A methionine on one of the target's helices lay in the middle of the binding site, with a methionine and a phenylalanine of the starting nanobody resting against it and a tyrosine hydrogen-bonded to its backbone. The target was a YCII-related domain-containing protein from Actinomycetota, or possibly one domain of it. All structures and binding outcomes described here were predicted computationally, not measured.

Target sequence: MKYLVLLIGDGELPNWNTMTPDEQAAVMQQFEQFDAACRERDGVKIEAGEALSGPSTTTTLRTRGGKLSVTEGPYAEVIEGLGGFYLVESPDLDTLLELLAILPAYDMQIQPAVDPYE

Starting nanobody: QVQLVESGGGLVQAGGSLRLSCAASGSLSSVGMMGWYRQAPGKERELVAAIRLSDGGTYYADSVKGRFTISRDNAKNTVYLQMNSLKPEDTAVYYCAAFDLRPLLVYWGQGTQVTVSS

Structure prediction before any mutation:
Amino acid sequence: MKYLVLLIGDGELPNWNTMTPDEQAAVMQQFEQFDAACRERDGVKIEAGEALSGPSTTTTLRTRGGKLSVTEGPYAEVIEGLGGFYLVESPDLDTLLELLAILPAYDMQIQPAVDPYE
Amino acid sequence: QVQLVESGGGLVQAGGSLRLSCAASGSLSSVGMMGWYRQAPGKERELVAAIRLSDGGTYYADSVKGRFTISRDNAKNTVYLQMNSLKPEDTAVYYCAAFDLRPLLVYWGQGTQVTVSS
Repeated sequence: MKYLVLLIGDGELPNWNTMTPDEQAAVMQQFEQFDAACRERDGVKIEAGEALSGPSTTTTLRTRGGKLSVTEGPYAEVIEGLGGFYLVESPDLDTLLELLAILPAYDMQIQPAVDPYE
Repeated sequence: QVQLVESGGGLVQAGGSLRLSCAASGSLSSVGMMGWYRQAPGKERELVAAIRLSDGGTYYADSVKGRFTISRDNAKNTVYLQMNSLKPEDTAVYYCAAFDLRPLLVYWGQGTQVTVSS
């Protein structure tokens, strides 16, 4: 099953820009370990991932009463913290959560994807 | 999307030097740190050196401190690893890696072989 993983906040992590190079290198090692663990785990594959630009670059499109509305900025305040995503194939949620625990303790939202044609 | 291309690997005698290059292309605005990993046969992948793109702060593994120097050329979006006083233990495939600031996604090059003969 595919899962959309949204990295939606830093939680209790210090700001990246305040970290020393040694602290940043430790974070780099956590991401390398996550990548390696996913590659070694049967039924797990990172299908896609992207870093997203900051909230000032967002555009929100709405339609209400047949009228289209375009505004600059994110849909909701909580999405201001959205910095990236993964699309991950995993046999189940528990397996994916185990692997995601290797990453730094970001706030994440995990949602199963569905094939609307099956 | 970040593509990384390594070059500069090869065969060298112990005590010799090599300079690795990693040319980065694509969407680089969110890349905060770049570095070099290595993997010898039968060993785990090891972070060797990293450089923070914002201010040039560096990290080195203890095994290479004083012998290896990471540097960058901002005009060419290229990161270098100068490897001096090479030892047979430095024999490995060397991989360039790039990390986004948020989220911390890893982009990998294809690797370049370094072989140090005794």

Numbering runs sequentially along each chain, without an antibody scheme. Every change was made to the binder, and each mutant was built from and compared with the best design so far, the incumbent.

M33L, in CDR1, was predicted to weaken binding. M33 had rested against the target's Q24 and M28, and the mutant could not be placed reliably. Leucine is also hydrophobic, but its branched shape may fit poorly where a slender, flexible methionine can adapt.

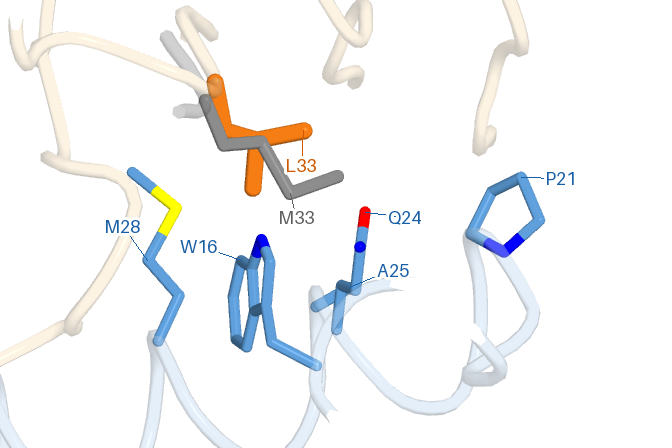
M33L beside target residues Q24, A25 and M28, with the old side chain in gray, the new one in orange and the target's residues in blue. Here and below, any dashes link polar atoms that lie close in one sampled model; some don't hold up in repeat predictions, and the text doesn't count them.

With Y59H, in CDR2, predicted binding was about the same. Histidine preserved the tyrosine's packing against target D22 and A25 and added a hydrogen bond to D22, while binder D100 gained one to the backbone of target A51. Such bonds may add little when they merely replace bonds to water. The starting design remained the incumbent.

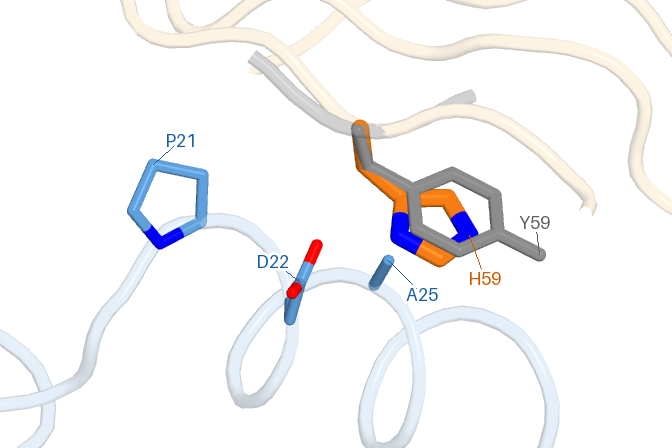
Y59H with target residues P21, D22 and A25.

Combining R52T and G57I in CDR2 with V106E in CDR3 gave a predicted loss. R52 had touched target P21 and hydrogen-bonded to Q24 and the M19 backbone, a reach that threonine probably lacks. V106E also put a charge near the target's hydrophobic F31. No dependable pose emerged, and no single change could be blamed.

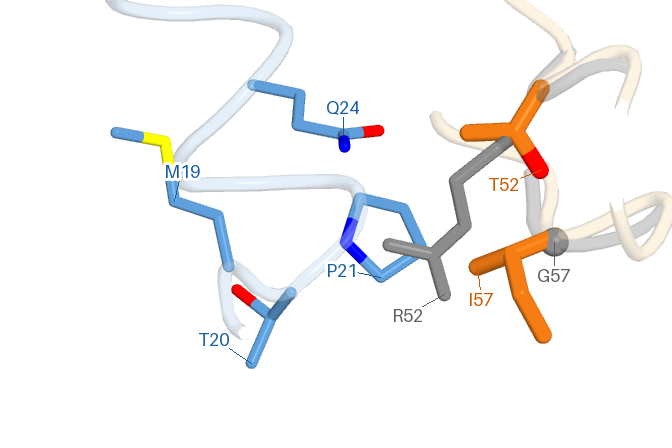
R52T and G57I laid onto the earlier design's pose, near target M19, P21 and Q24.

The modelled interface deteriorated with Y59Q in CDR2 plus F99Q and Y107R in CDR3. The mutant's placement was uncertain, and all the replaced residues had been aromatic. Y107 had only grazed target E50, so losing F99 from target M28 and F31, or Y59 from D22 and A25, seemed the likelier cause.

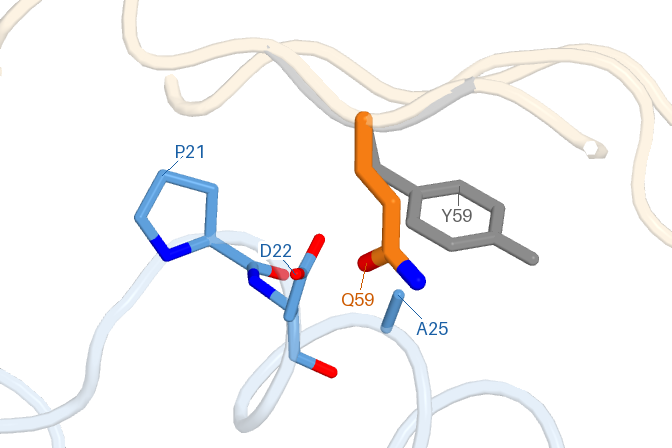
Y59Q near target P21, D22 and A25.

R102P, in CDR3, left predicted binding essentially unchanged. Arginine had only brushed target A51, L52, G81 and G83, and proline was similarly distant from W16 and A51, suggesting there was little side-chain contact to lose. Binder D100 now lay near the target's E50, a like charge. The change was not kept.

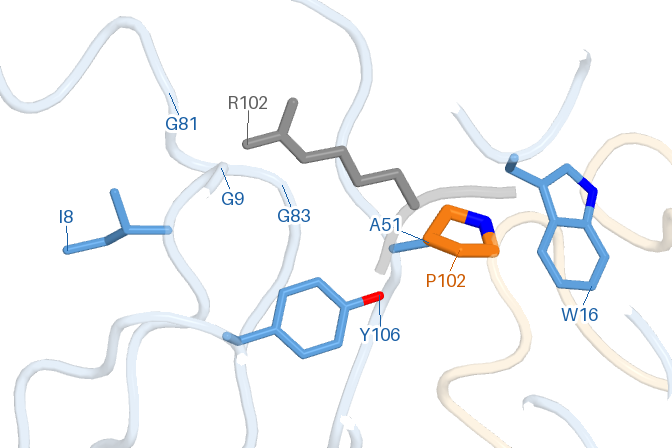
R102P among target residues including W16, A51, G81 and G83.

Predicted binding was weaker for G57E in CDR2 together with F99Y and L101F in CDR3. G57 and L101 had made only marginal contact with target P21 and W16, respectively, whereas F99 sat against M28 and F31. A tyrosine hydroxyl might be costly to bury on that nonpolar surface, but without a trustworthy pose the cause remained open.

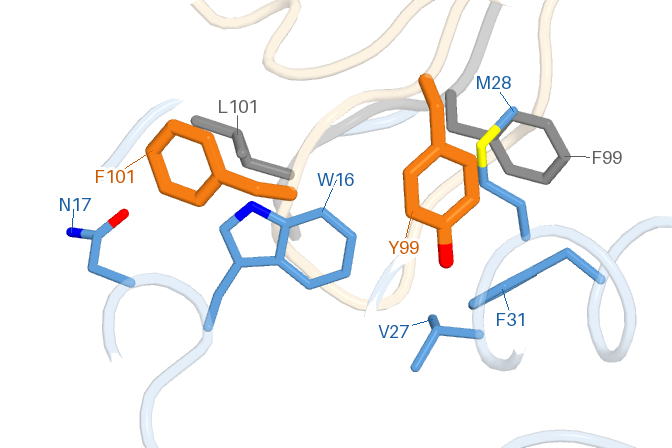
F99Y and L101F with target W16, V27, M28 and F31.

V106L, in CDR3, was predicted to strengthen binding. Valine had scarcely reached target F31, whereas leucine settled against M28, F31 and E32. One extra carbon apparently closed a gap against the helix while keeping the position hydrophobic. Elsewhere, binder M33 gained contact with target P21 and A25, binder P103 met target E50, and binder D100 left target A51. This mutant became the incumbent.

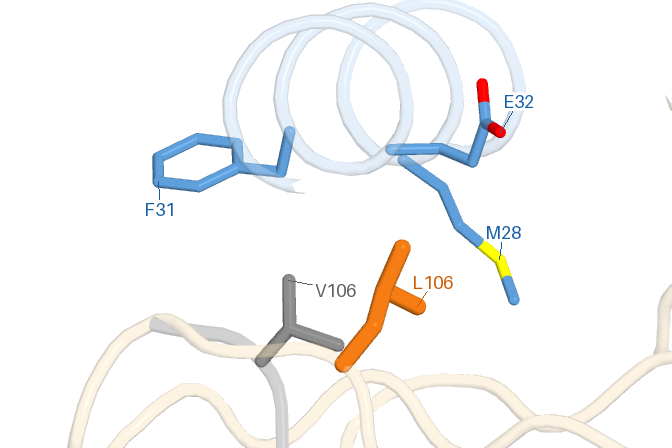
V106L beside target M28, F31 and E32.

G32Y and G35T in CDR1, made with L105N in CDR3, brought a large predicted loss. The glycines had lain at the edge of target W16 and M28, respectively, and L105 had leaned on target Y86. No convincing pose was found. Crowding where the glycines had been, or removal of the leucine's packing, could have contributed.

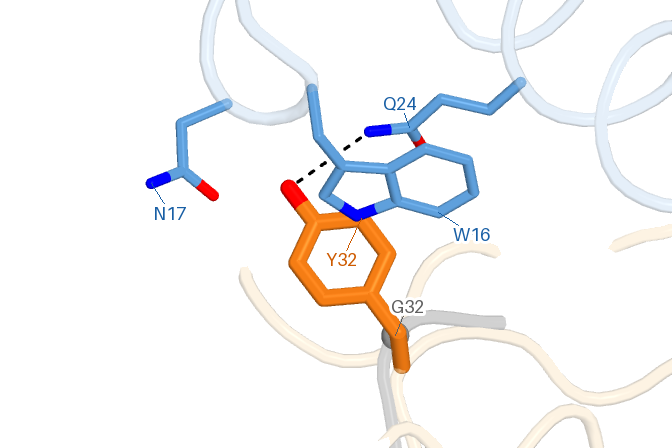
G32Y near target W16, N17 and Q24.

The modelled interface improved with G32P in CDR1 plus R102K and L105R in CDR3. Proline lay against the target's W16 ring, which glycine had hardly touched, and K102 contacted target E50 where arginine had contacted A51. Binder L101 and L104 formed backbone-to-backbone hydrogen bonds with target A51 and G49, respectively, much as neighbouring strands do in a sheet, and L101 also packed against A51.

These gains presumably outweighed the costs: position 105 traded its packing on target Y86 for a like charge near target R39, and binder M33 and P103 lost contact with target P21 and E50, respectively. All three changes entered the incumbent, their separate contributions unknown.

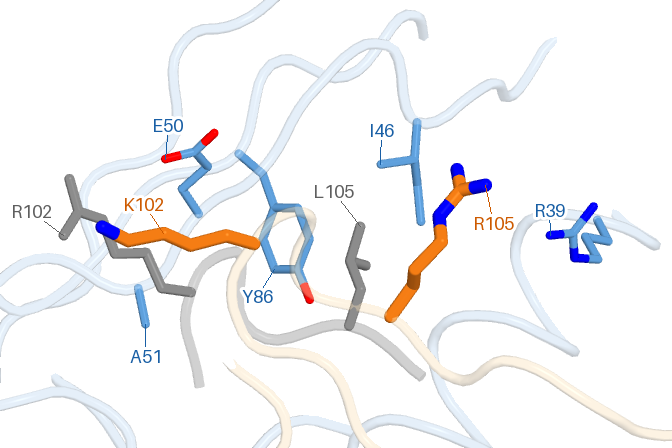
R102K and L105R with target R39, E50, A51 and Y86.

G57L, in CDR2, was predicted to diminish binding. Leucine rested on target P21, which glycine had only skimmed, and binder R105 was no longer close to target R39. Both looked favorable, so the contacts did not explain the result. Perhaps this loop relies on a backbone shape that glycine adopts most easily.

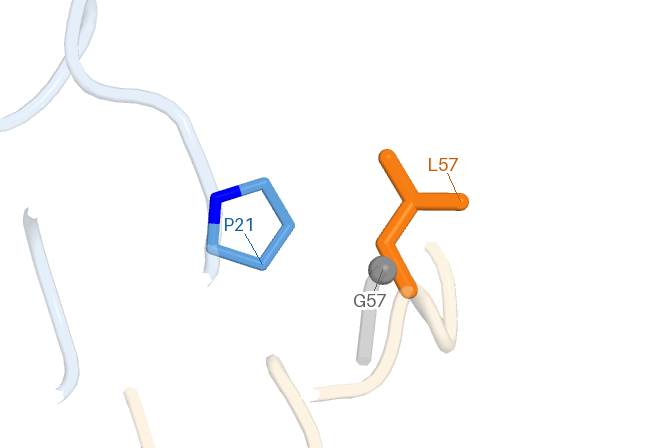
G57L beside target P21.

Predicted binding was much weaker with M33H, R52Y and K102N, one change in each CDR. M33 had covered target Q24, A25 and M28, R52 had hydrogen-bonded to target M19 and Q24, and K102 had touched target E50. The mutant had no reliable placement. Rigid rings may have been unable to follow the paths of the flexible methionine and arginine.

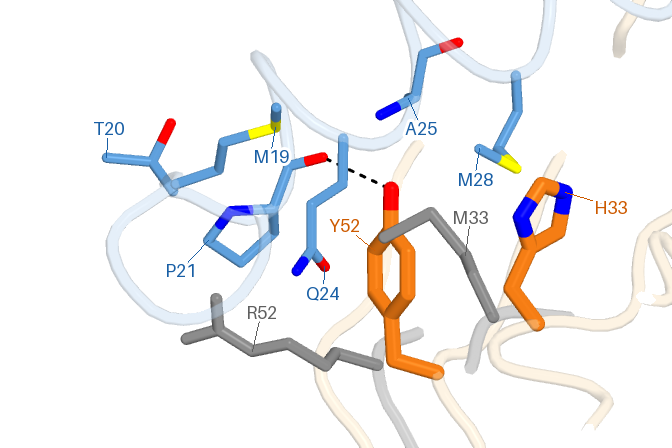
R52Y and M33H near target M19, P21, Q24 and M28.

T58M and Y59L in CDR2, combined with L106P in CDR3, produced a large predicted loss. T58 had been peripheral, but Y59 had lain on target D22 and A25, and L106 on M28, F31 and E32. Proline has less reach than leucine and constrains the backbone, making it a plausible culprit, though the pose was unresolved and the other changes could have mattered too.

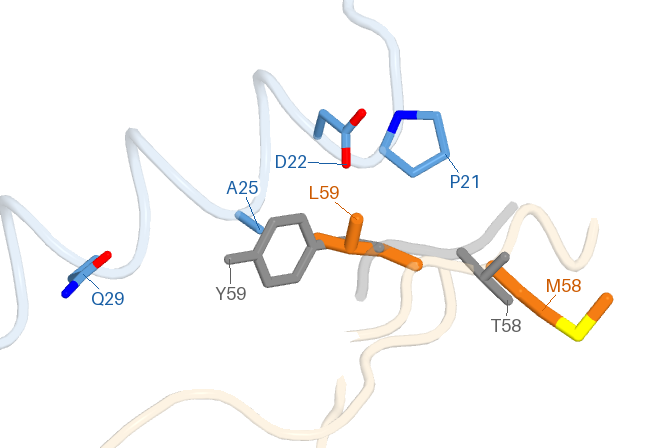
Y59L and T58M with target P21, D22, A25 and Q29.

With L104V alone, in CDR3, the modelled interface deteriorated sharply. Valine kept the backbone hydrogen bond to target G49, still touched F31 and E50, and picked up A51, but lost leucine's packing against G49 and Y86. Binder K102 and L106 also came away from target E50 and F31, respectively. The position seemed to need a side chain long enough to span the helix and strands, from target F31 to Y86.

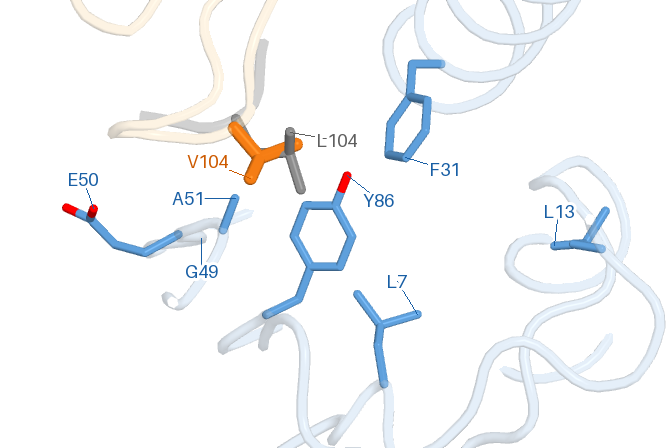
L104V among target F31, G49, E50, A51 and Y86.

G57Y and Y59H in CDR2, with K102R in CDR3, were predicted to weaken binding greatly. Y57 met target P21, H59 hydrogen-bonded to D22 and retained A25, and R102 kept lysine's contact with E50. Binder R105 also moved away from target R39. Little here explained so large a loss, although the earlier single changes at 57 and 59 cast more suspicion on replacing the glycine.

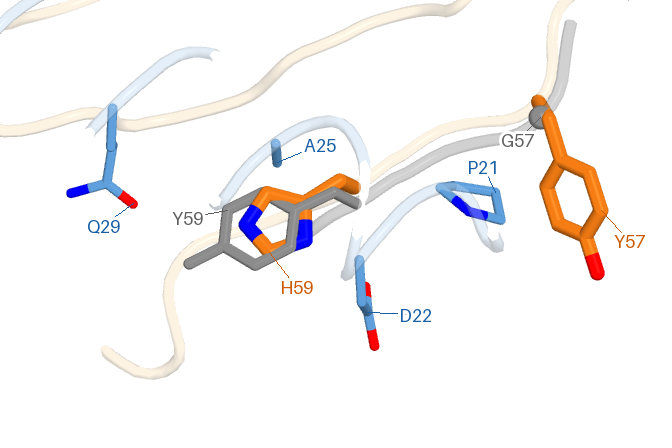
Y59H and G57Y near target P21, D22 and A25.

A large predicted loss followed M34K in CDR1 with F99Y and L104I in CDR3. F99 had contacted target W16, M28 and F31, and L104 had bridged F31 and Y86, so a new hydroxyl or altered branching might have spoiled the fit. M34 had hardly touched target M28, but this position usually faces the nanobody's core, where a charge is unwelcome. The pose was too uncertain to distinguish these possibilities.

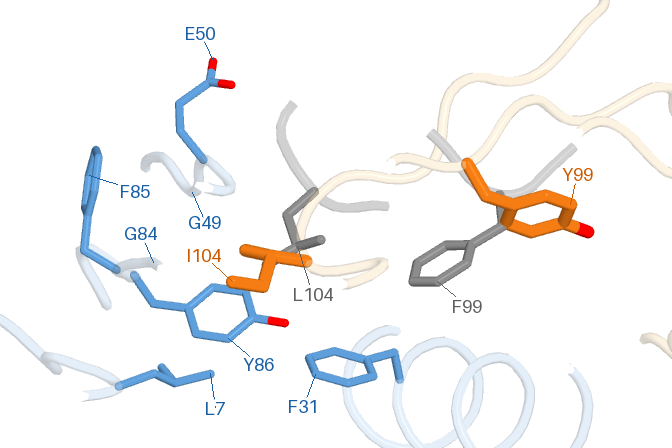
L104I and F99Y with target L7, F31, G49 and Y86.

P32A, R52A and F99L, spread across the three CDRs, made predicted binding weaker. A32 still touched target W16, and L99 retained phenylalanine's partners while adding V27. A52, however, lost the hydrogen bonds to target M19 and Q24 and the contact with P21. Binder L101 also stopped packing against target A51, as did L104 against G49 and E50. New contacts, from binder M33 to target W16 and a hydrogen bond from the L104 backbone to target Y86, apparently did not compensate.

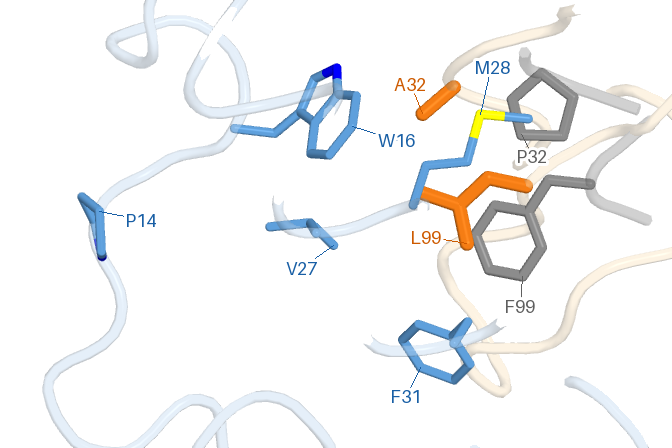
F99L and P32A beside target W16, V27, M28 and F31.

S30G in CDR1, with P103L and L104F in CDR3, was predicted to boost binding. Position 30 had no consistent target contact before or after, while L103 rested on target E50, which proline had only grazed. F104 kept leucine's packing against target F31, G49, E50 and Y86 and extended to L7, A51 and G84, though its backbone bond to G49 was absent. The backbone bond with target A51 passed from binder L101 to K102, and those residues lost their packing on A51 and E50, respectively.

The larger ring probably filled the space between helix and strands more completely, consistent with the predicted loss for the smaller valine, but its effect was not isolated. All three changes were kept.

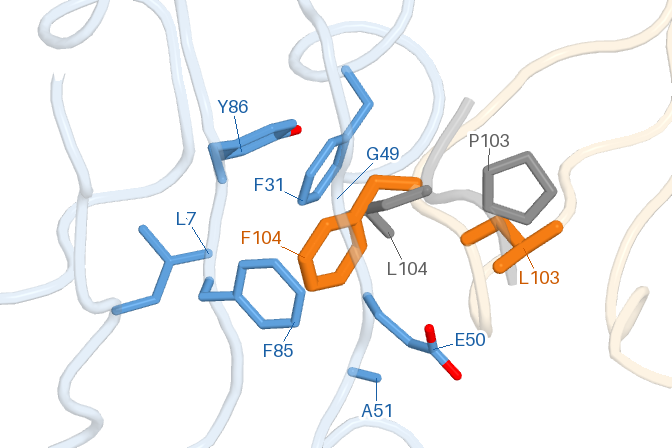
L104F and P103L among target L7, F31, G49, E50, A51 and Y86.

That mutant was the best design overall, carrying S30G, G32P, R102K, P103L, L104F, L105R and V106L. Its predicted binding was far stronger than the starting nanobody's, and its interface was modelled with confidence.

Final nanobody: QVQLVESGGGLVQAGGSLRLSCAASGSLSGVPMMGWYRQAPGKERELVAAIRLSDGGTYYADSVKGRFTISRDNAKNTVYLQMNSLKPEDTAVYYCAAFDLKLFRLYWGQGTQVTVSS

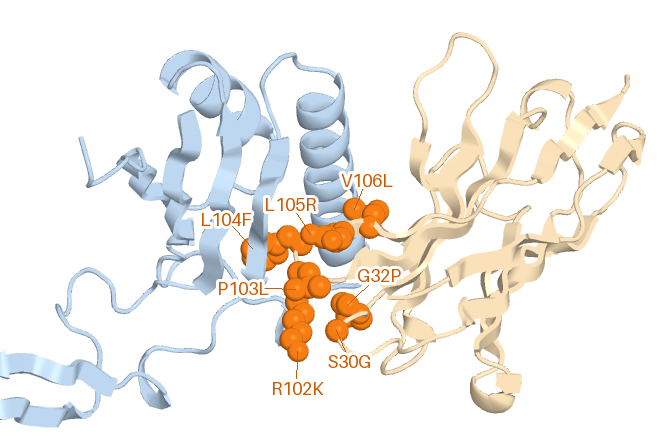
The final complex, with the target in pale blue, the binder in pale orange and the side chains that differ from the start as orange spheres.

The predictions favored a binder that covered the target's W16, M28 and F31 with well-fitted hydrophobic side chains. Single changes gave the clearest evidence, preferring methionine over leucine at binder position 33 and leucine over valine at both 104 and 106. Phenylalanine at 104, reaching target L7 and G84 as well as Y86, belonged to the best combination. Binder P32, F99 and L101 gathered around target W16, with F99 also covering V27, M28 and F31, although these positions were only changed in groups.

Around that core, the favored design used binder R52 to hydrogen-bond to target M19 and Q24, and a ring at 59 against target D22 and A25, where histidine served about as well as tyrosine. CDR3 ran along the target's strand, with the K102 backbone bonded to A51 and L103 on E50. The framework took part too: L47 touched target A25 and Q29, while Y37 and W108 flanked target E32 and R45 formed a salt bridge with it.

The predictions argued against shortening binder residues 104 or 106, or replacing G57, even when a larger residue added contact. Less certainly, because the evidence came from combined changes, they disfavored polar groups at 99 and the removal of R52.